The binder covered a patch on a bacterial Stage 0 sporulation protein A homolog where two helices lay beside a loop. Leucines, isoleucines and a phenylalanine made the middle of this surface greasy, while lysines, an arginine and a glutamate lined its edges.

Target sequence: MTKGHILIVDDDKNMLKMLRMFLVDDYNVTIVDSGKLALEAVIKKTPDLILLDYMMPLFDGPHVLEIIRKREESKNVPVLFLTSVTDREKILECLSLNPQGYLVKPISREELLQRVDEVLNPLKKIL

Starting sequence of the 80-residue minibinder: GLSKEDKKLIKRLRKAYKKFYKEKGEEEFDEEEFNEIIDEAKDDPGELRFAIAYLIMELYDVFPDDPEVAKETKEIYKEV

Folding the sequences together gives this model.
């Protein structure tokens, strides 16, 4: 089986480096630090999962996700929000987009790997 | 075919590109590339909105931290 491809979108470059380190042994990982670069990455190669931060300048995570979902080729890509945002209104906004999950930073490598595996290998839970 | 709303949005975005590149740009606005991106997407409404959003974000990235550009790009983006 080929490794899953994960796109990580977060404007914090240190966070991107850390999250890539958590996942790179098990997955093919692309990191981008803006909404525009997220759109470019999706066109270049449709990922199997997007890890998406909420807080980015001007074009935040929910809006980037809405745009990604306008394309037939990328509308069904599963998304996990991974962010430090805990404001109730903002959480409800993200959940209204029906993501596969909303994860709050900080997150351990073990927890991130578990949540990513659950999204990418759902038949494993049945067995 | 482009809808009335899409034509209006594209016109506003093109005007913003021309204005900000003229006022603030070190290079000229590559309108041919802008038109190619739109033309490639124009027959699929989802692709068109994706392309418009991409061009909005590109304009912001060219002139980062400029309050006037941020305001106009945010206003246009609300219509996408």
């Amino acid at each position: 089986m080929t490794k899953g491809h994960i796109l990580i979108v977060d404007d914090d470059k240190n966070m991107l480096k850390m999250l890539r380190m958590f996942l790179v042994d098990d997955y093919n990982v692309t990191i981008v630090d803006s909404g525009k670069l997220a759109l470019e990455a999706v066109i270049k190669k449709t990922p199997d999962l997007i890890l998406l931060d909420y807080m980015m300048p001007l074009f935040d995570g929910p809006h980037v996700l809405e745009i990604i979902r306008k394309r037939e080729e990328s509308k069904n890509v599963p998304v996990l929000f991974l962010t430090s945002v805990t404001d109730r209104e903002k959480i409800l906004e993200c959940l209204s987009l029906n993501p596969q999950g909303y994860l709050v930073k900080p997150i351990s490598r073990e927890e991130l790997l578990q949540r990513v595996d659950e999204v990418l290998n759902p038949l494993k839970k049945i067995l | 075919g482009l809808s009335k709303e899409d034509k209006k949005l594209i016109k506003r975005l093109r005007k913003a590109y021309k204005k900000f590149y003229k006022e603030k740009g070190e290079e000229e606005f590559d309108e041919e590339e802008f038109n190619e991106i739109i033309d490639e997407a124009k027959d699929d409404p989802g692709e068109l909105r994706f392309a418009i959003a991409y061009l909005i974000m590109e304009l912001y990235d060219v002139f980062p931290d400029d309050p006037e550009v941020a305001k106009e790009t945010k206003e246009i983006y609300k219509e996408v």

The binder met this patch with its third and fourth helices. All structures and changes in binding described here came from computation, not experiment. Each variant was made from the best design so far, the working design, and its edits were kept only if predicted binding improved.

The first variant, F50L/Y54R, changed two aromatic residues on the binder's third helix. Phe50 had rested among the target's Leu39, Ile43, Ile67, Ile68 and Arg71, while Tyr54 had lain against Lys36 and Leu39 and hydrogen-bonded to Glu40. Carrying these edits, the binder was predicted to be much weaker. No reliable complex emerged. Leucine may have underfilled the hydrophobic site, or arginine may have sat poorly beside Lys36.

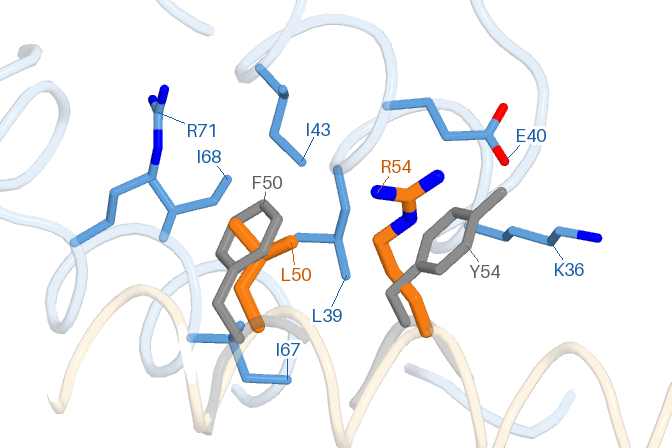
F50L/Y54R near the target's Leu39, Glu40 and Ile67, with old side chains gray, new ones orange and target residues blue. Throughout, dashed lines are the polar contacts of just the one model drawn; a bond that most other predictions lack is treated as absent in the text.

K74M/Y77F altered the fourth helix. Binder Lys74 had touched the target's Leu58, and Tyr77 had met Phe59, His63 and Ile67, with a hydrogen bond to the His63 backbone. With both edits in place, the binder was expected to bind far more tightly, and this became the working design. Met74 reached Phe59 and His63 as well as Leu58, while Phe77 kept the ring's packing without the hydrogen bond. Shedding a charge and a hydroxyl probably suited this greasy surface, although the two contributions could not be separated.

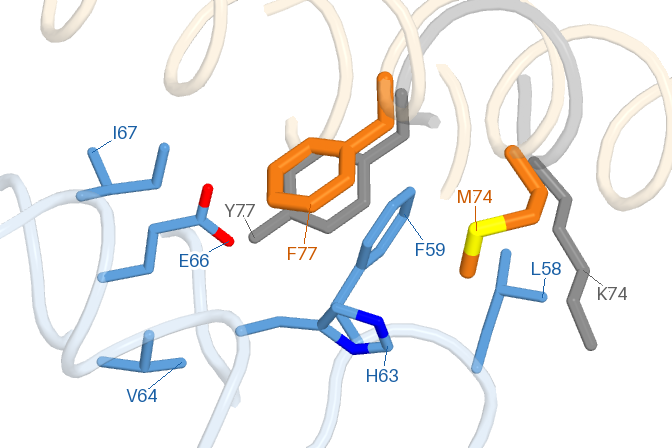
K74M/Y77F beside the target's Leu58, Phe59, His63 and Ile67.

E47F/F50L replaced binder Glu47, which had formed a salt bridge with the target's Arg71, and the Phe50 ring in the hydrophobic site. Predicted affinity was far lower than that of the working design. Phe47 touched Ile43 and Arg71 but offered no charge, and Leu50 fell short of Leu39 and Ile68. The new ring apparently could not compensate for a broken ion pair and thinner packing.

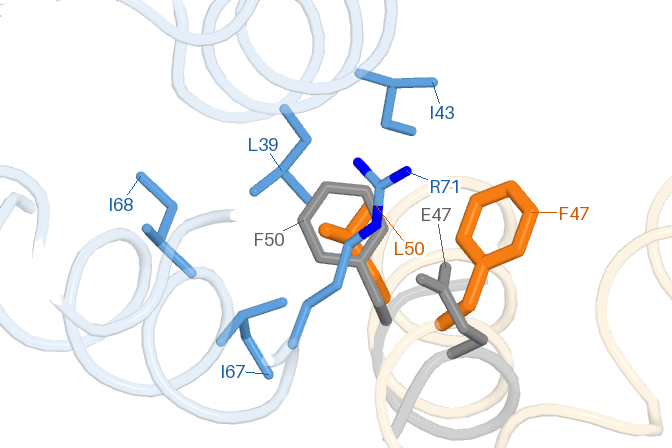
E47F/F50L with the target's Leu39, Ile43, Ile68 and Arg71.

Y54W/E58W put tryptophans in place of binder Tyr54, the hydrogen-bond partner of the target's Glu40, and binder Glu58, which had paired with Lys36. The computed verdict on binding was unfavorable. Trp54 retained the tyrosine's contacts, including the hydrogen bond, while Trp58 leaned on Lys36 without a salt bridge. Two bulky rings gained no new partners and may have been awkward at this polar edge.

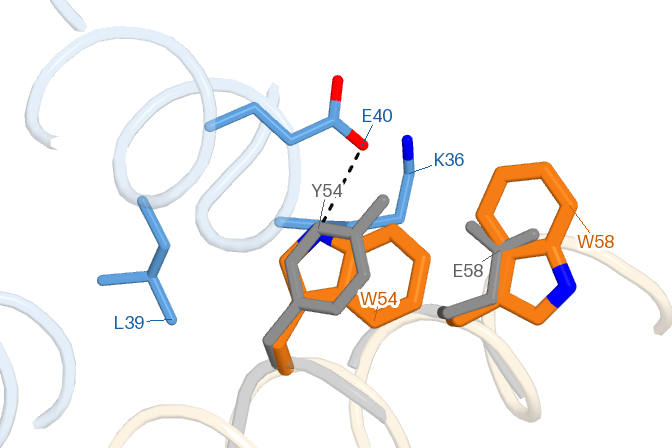
Y54W/E58W next to the target's Lys36, Leu39 and Glu40.

In F50Y/A53L, binder Phe50, surrounded largely by the target's aliphatic side chains, gained a hydroxyl, and Ala53, which had touched Ile67, grew larger. For predicted binding, the pair was severely detrimental. The binder could not be placed with confidence. A buried hydroxyl needs a partner, and a leucine needs room, so either edit could have disturbed the fit.

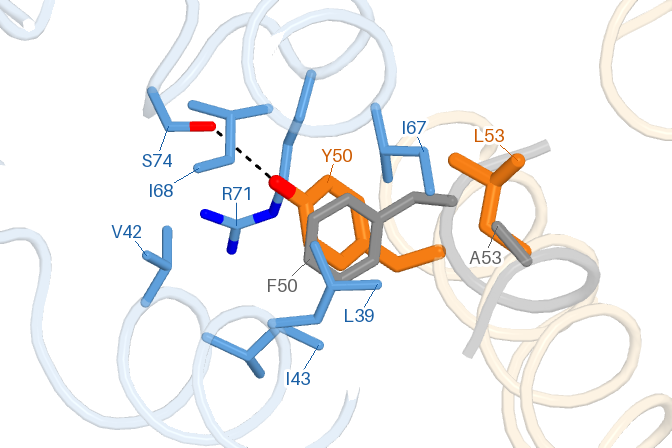
F50Y/A53L among the target's Leu39, Ile43, Ile67 and Ile68.

E47I/M57Q exchanged the binder's glutamate opposite Arg71 and its Met57, which had stretched across the target's Gly35, Lys36, Leu39 and Phe59. These edits strongly disfavored binding in the prediction, which yielded no dependable pose. Isoleucine could not form the salt bridge, and glutamine probably brought an unwelcome polar amide into a mostly nonpolar space.

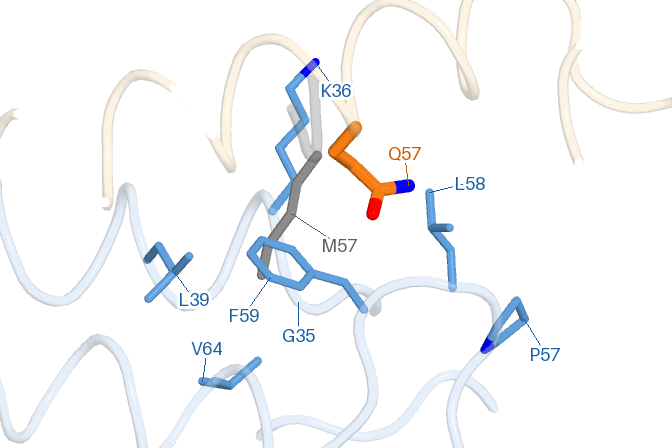
M57Q near the target's Gly35, Lys36, Leu39 and Phe59.

R49S/D61N changed two peripheral binder residues: Arg49 had lain against the target's Lys70, and Asp61 against Lys36. This variant was probably a much weaker binder than the working design, according to the model. Ser49 still touched Lys70, but Asn61 only grazed Lys36, and binder Tyr54 slipped off Leu39. These modest shifts did not fully explain so large a decline.

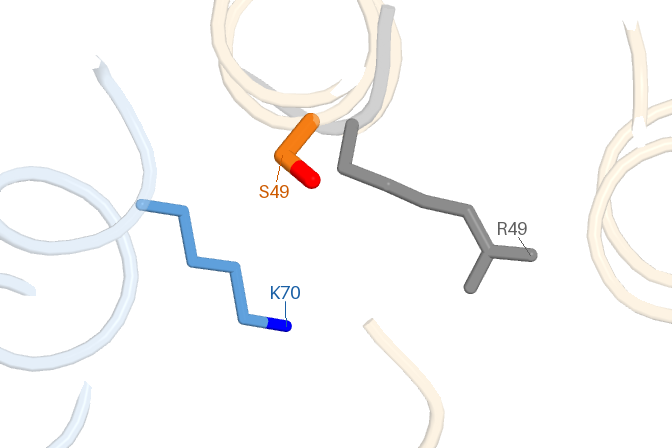
R49S beside the target's Lys70.

Y54A/F77L removed a ring from each of the binder's two contacting helices. Tyr54 had covered the target's Lys36, Leu39 and Glu40, and Phe77 had covered Phe59, His63 and Ile67. Once the edits were made, the binder was expected to bind far more loosely. No trustworthy arrangement was found, plausibly because both helices had lost packing surface at once.

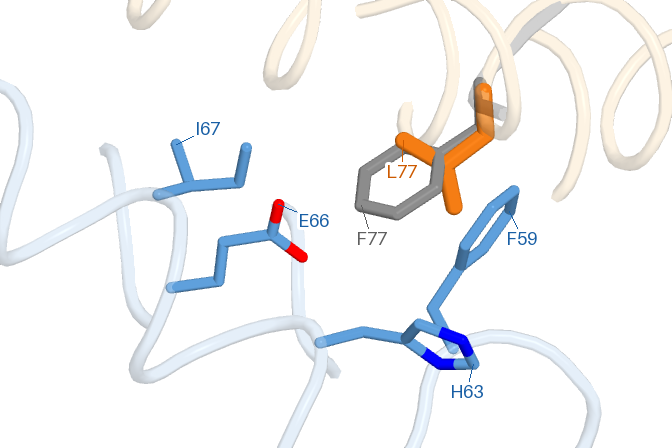
F77L, laid onto the working design's pose, with the target's Phe59, His63 and Ile67.

Y60I/D61E altered binder Tyr60, which had rested on the target's Leu58 and Phe59, and Asp61, next to Lys36. Modelled affinity was lower. Ile60 kept both loop contacts, and Glu61 even gained a salt bridge to Lys36 and a hydrogen bond to Ser34, although binder Ala70 lost touch with Leu58. Added polar contacts were thus no guarantee of improvement, perhaps because exposed groups already interact well with water.

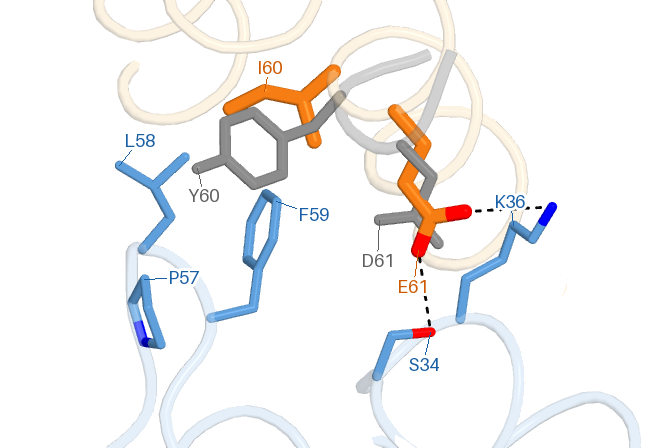
Y60I/D61E with the target's Ser34, Lys36, Leu58 and Phe59.

E47R/Y60D reversed the charge of binder Glu47, the partner of the target's Arg71, and placed an acid where Tyr60 had met Leu58 and Phe59. The predicted verdict was strongly unfavorable. Arg47 found a salt bridge with Glu73 but sat near the like charge of Arg71, and Asp60 lay against the hydrophobic loop. Either mismatch could have outweighed the new ion pairs, which included one between binder Asp61 and Lys36.

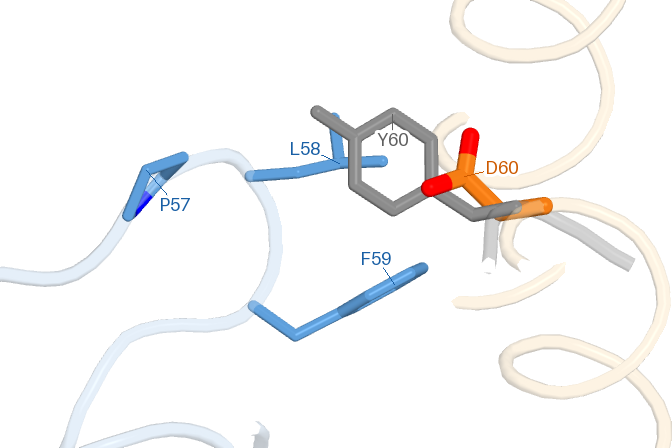
Y60D against the target's Pro57, Leu58 and Phe59.

Y60N/D61H again replaced the binder's tyrosine on the target's Leu58 and Phe59 and its aspartate beside Lys36. For binding, the pair was computed to be roughly neutral, and the working design stayed unchanged. Asn60 and His61 kept the same neighbors. Neither the ring at position 60 nor the acid at 61 seemed essential, at least when they were exchanged together.

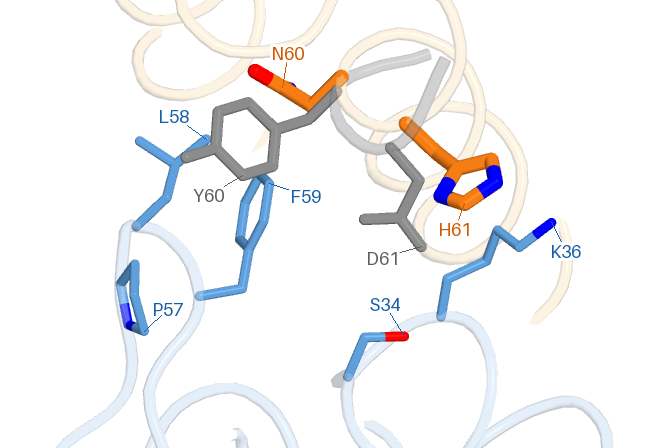
Y60N/D61H near the target's Lys36, Leu58 and Phe59.

A53M/A70S changed two binder alanines, Ala53 against the target's Ile67 and Ala70 against Leu58. Together the edits were predicted to disfavor binding heavily, and the position of the binder became uncertain. As with the earlier leucine, a long side chain at 53 may have propped the helix away from the target, though the serine's share was unknown.

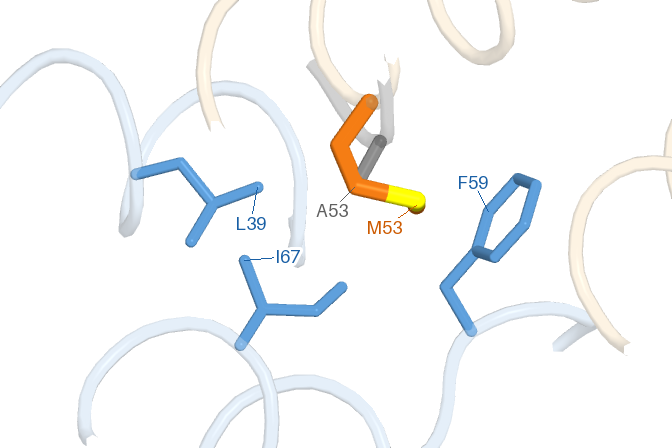
A53M facing the target's Leu39, Phe59 and Ile67.

M74A/F77L shortened binder Met74 and Phe77, which between them had covered the target's Leu58, Phe59, His63 and Ile67. Carrying these edits, the binder was expected to be far weaker. Ala74 reached only Leu58, Leu77 lost Ile67, and binder Ala70 drew away from Leu58. Both replacements were nonpolar, which suggested that this surface required reach as well as hydrophobicity.

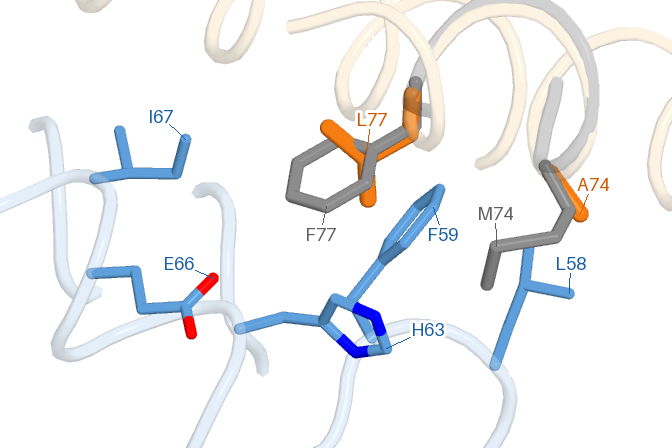
M74A/F77L opposite the target's Leu58, Phe59, His63 and Ile67.

Y54E/M74V replaced the binder's tyrosine bonded to the target's Glu40 and its methionine spanning Leu58, Phe59 and His63. With these substitutions, modelled binding was much looser, and no convincing complex formed. Glutamate would have faced the like charge of Glu40, while valine, short and branched, probably could not match the methionine's span.

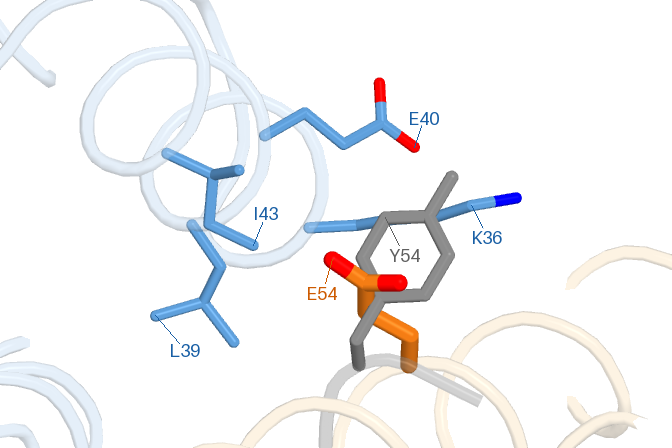
Y54E near the target's Lys36, Leu39, Glu40 and Ile43.

F50L/A70R edited binder Phe50, seated between the target's Leu39, Ile43 and Ile67, and Ala70, which had touched Leu58. Affinity was predicted to be far lower, with no well-defined pose. Arginine may have crowded the loop. Leu50 had also appeared in two earlier variants that fared as poorly, which pointed to a need for the ring, although it was never tested alone.

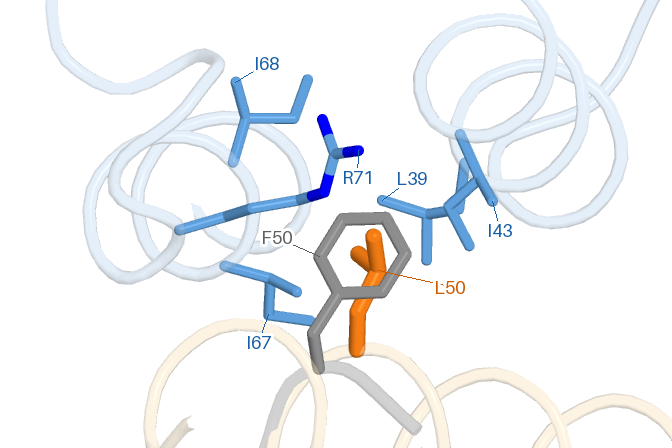
F50L amid the target's Leu39, Ile43, Ile67, Ile68 and Arg71.

M57E/F77Y put a charge where binder Met57 had lain on the target's Leu39 and Phe59, and restored the hydroxyl to the ring beside His63 and Ile67. The computed verdict was again strongly unfavorable, and the binder had no settled placement. Because the starting design had docked with Tyr77, the cost of burying glutamate at 57 seemed the likelier cause of the lost pose.

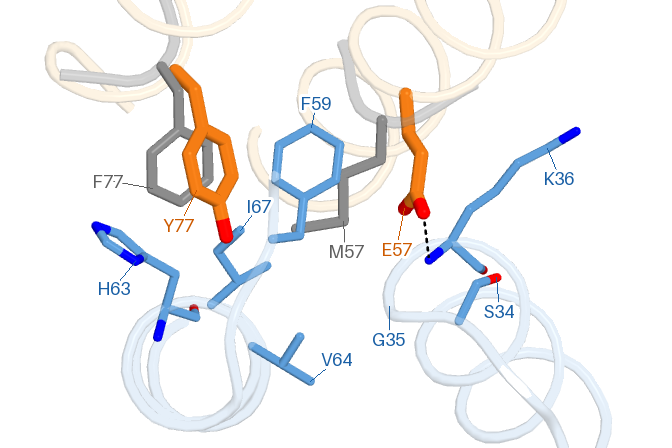
M57E/F77Y with the target's Lys36, Phe59, His63 and Ile67.

G46D/A70Y enlarged two small binder residues. Gly46 had just brushed the target's Lys70 and Arg71, and Ala70 had met Leu58. For predicted binding, the combination was highly detrimental. No credible pose was obtained, despite the positive charges available to the aspartate. One or both sites may have lacked room for a larger side chain.

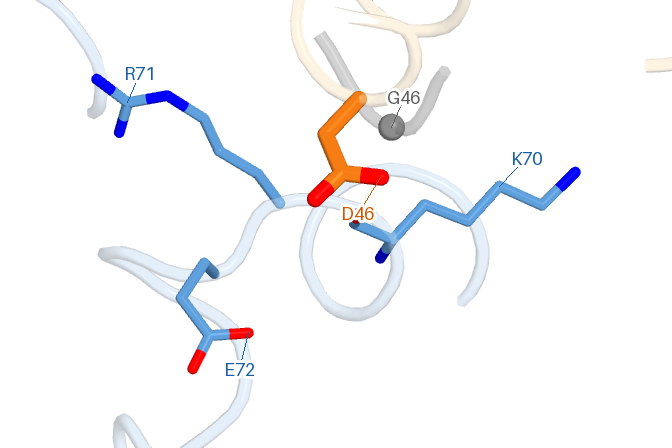
G46D beside the target's Lys70, Arg71 and Glu72.

E47D/M57I made two conservative edits, at the binder's salt bridge to the target's Arg71 and at its methionine over Gly35, Lys36, Leu39 and Phe59. The model indicated that they strongly disfavored binding. Asp47 kept the bridge, but Ile57 lost Gly35 and Leu39, and binder Tyr54 lost both Leu39 and its hydrogen bond to Glu40. A branched residue probably could not follow the methionine's path, though the shorter acid may also have shifted the helix.

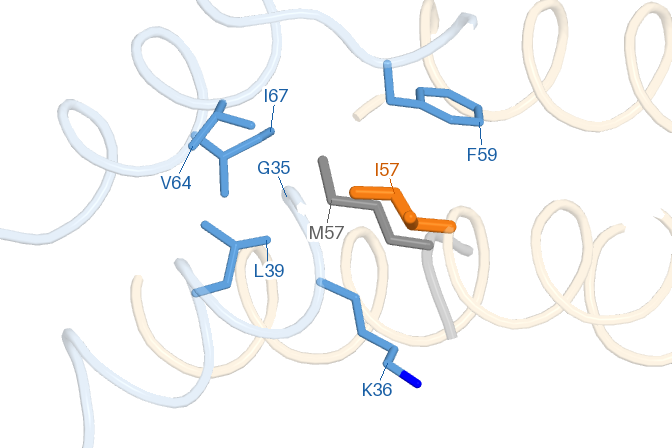
M57I near the target's Gly35, Lys36, Leu39 and Phe59.

A53G/E58S trimmed binder Ala53, which had touched the target's Ile67, and Glu58, which had formed a salt bridge with Lys36. Carrying these edits, the binder was predicted to be stronger, and the variant became the working design. Gly53 only skimmed Leu39 and Ile67, and Ser58 touched Lys36 without an ion pair. Elsewhere, binder Met57 reached Val64 and Phe77 reached Glu66. Removing a methyl group may have let the helices settle closer, but the serine could equally have contributed.

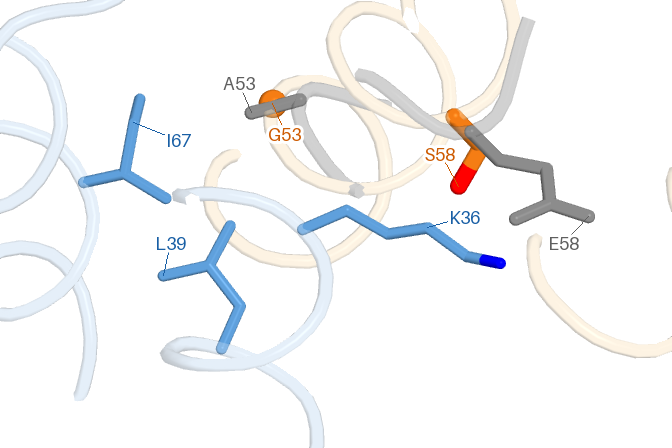
A53G/E58S with the target's Lys36, Leu39 and Ile67.

The best design overall therefore combined K74M/Y77F with A53G/E58S. It had a confidently modelled interface and was predicted to bind far better than the starting design.

Final sequence: GLSKEDKKLIKRLRKAYKKFYKEKGEEEFDEEEFNEIIDEAKDDPGELRFAIGYLIMSLYDVFPDDPEVAKETMEIFKEV

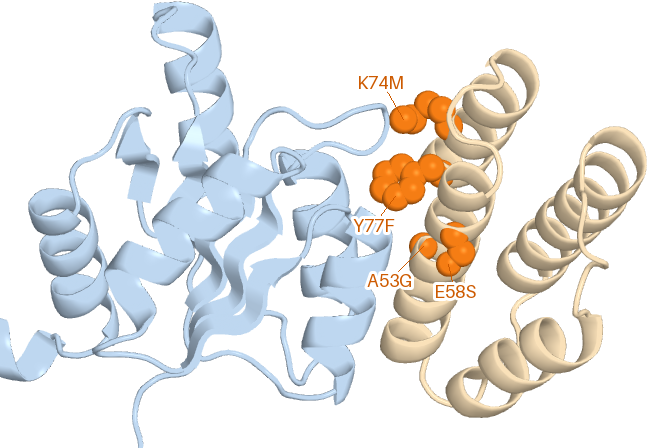
The final complex, with the target pale blue, the binder pale orange and the side chains that differ from the start as orange spheres.

Because edits always came in pairs, the preferences of individual positions remained inferences. Above all, the predictions favored well-fitted nonpolar side chains across the middle of this target. Binder Phe50 filled the site around Leu39, Ile43, Ile67 and Ile68, and the long, unbranched Met57 lay between Leu39, Phe59 and Val64. On the fourth helix, Met74 and Phe77 together covered Leu58, Phe59, His63 and Ile67. Small residues were favored alongside them, with glycine at binder positions 46 and 53 and alanine at 70.

At the edges, the predictions favored keeping Tyr54, which both packed on Leu39 and hydrogen-bonded to Glu40, along with Glu47 opposite Arg71 and Arg49 against Lys70. Binder positions 58, 60 and 61 accepted some uncharged polar residues, and a salt bridge to Lys36 appeared dispensable. The changes to avoid, by these predictions, were shortening or branching the central hydrophobic residues, placing polar or charged groups among them, setting like charges face to face, and adding bulk where the binder's helices ran close to the target.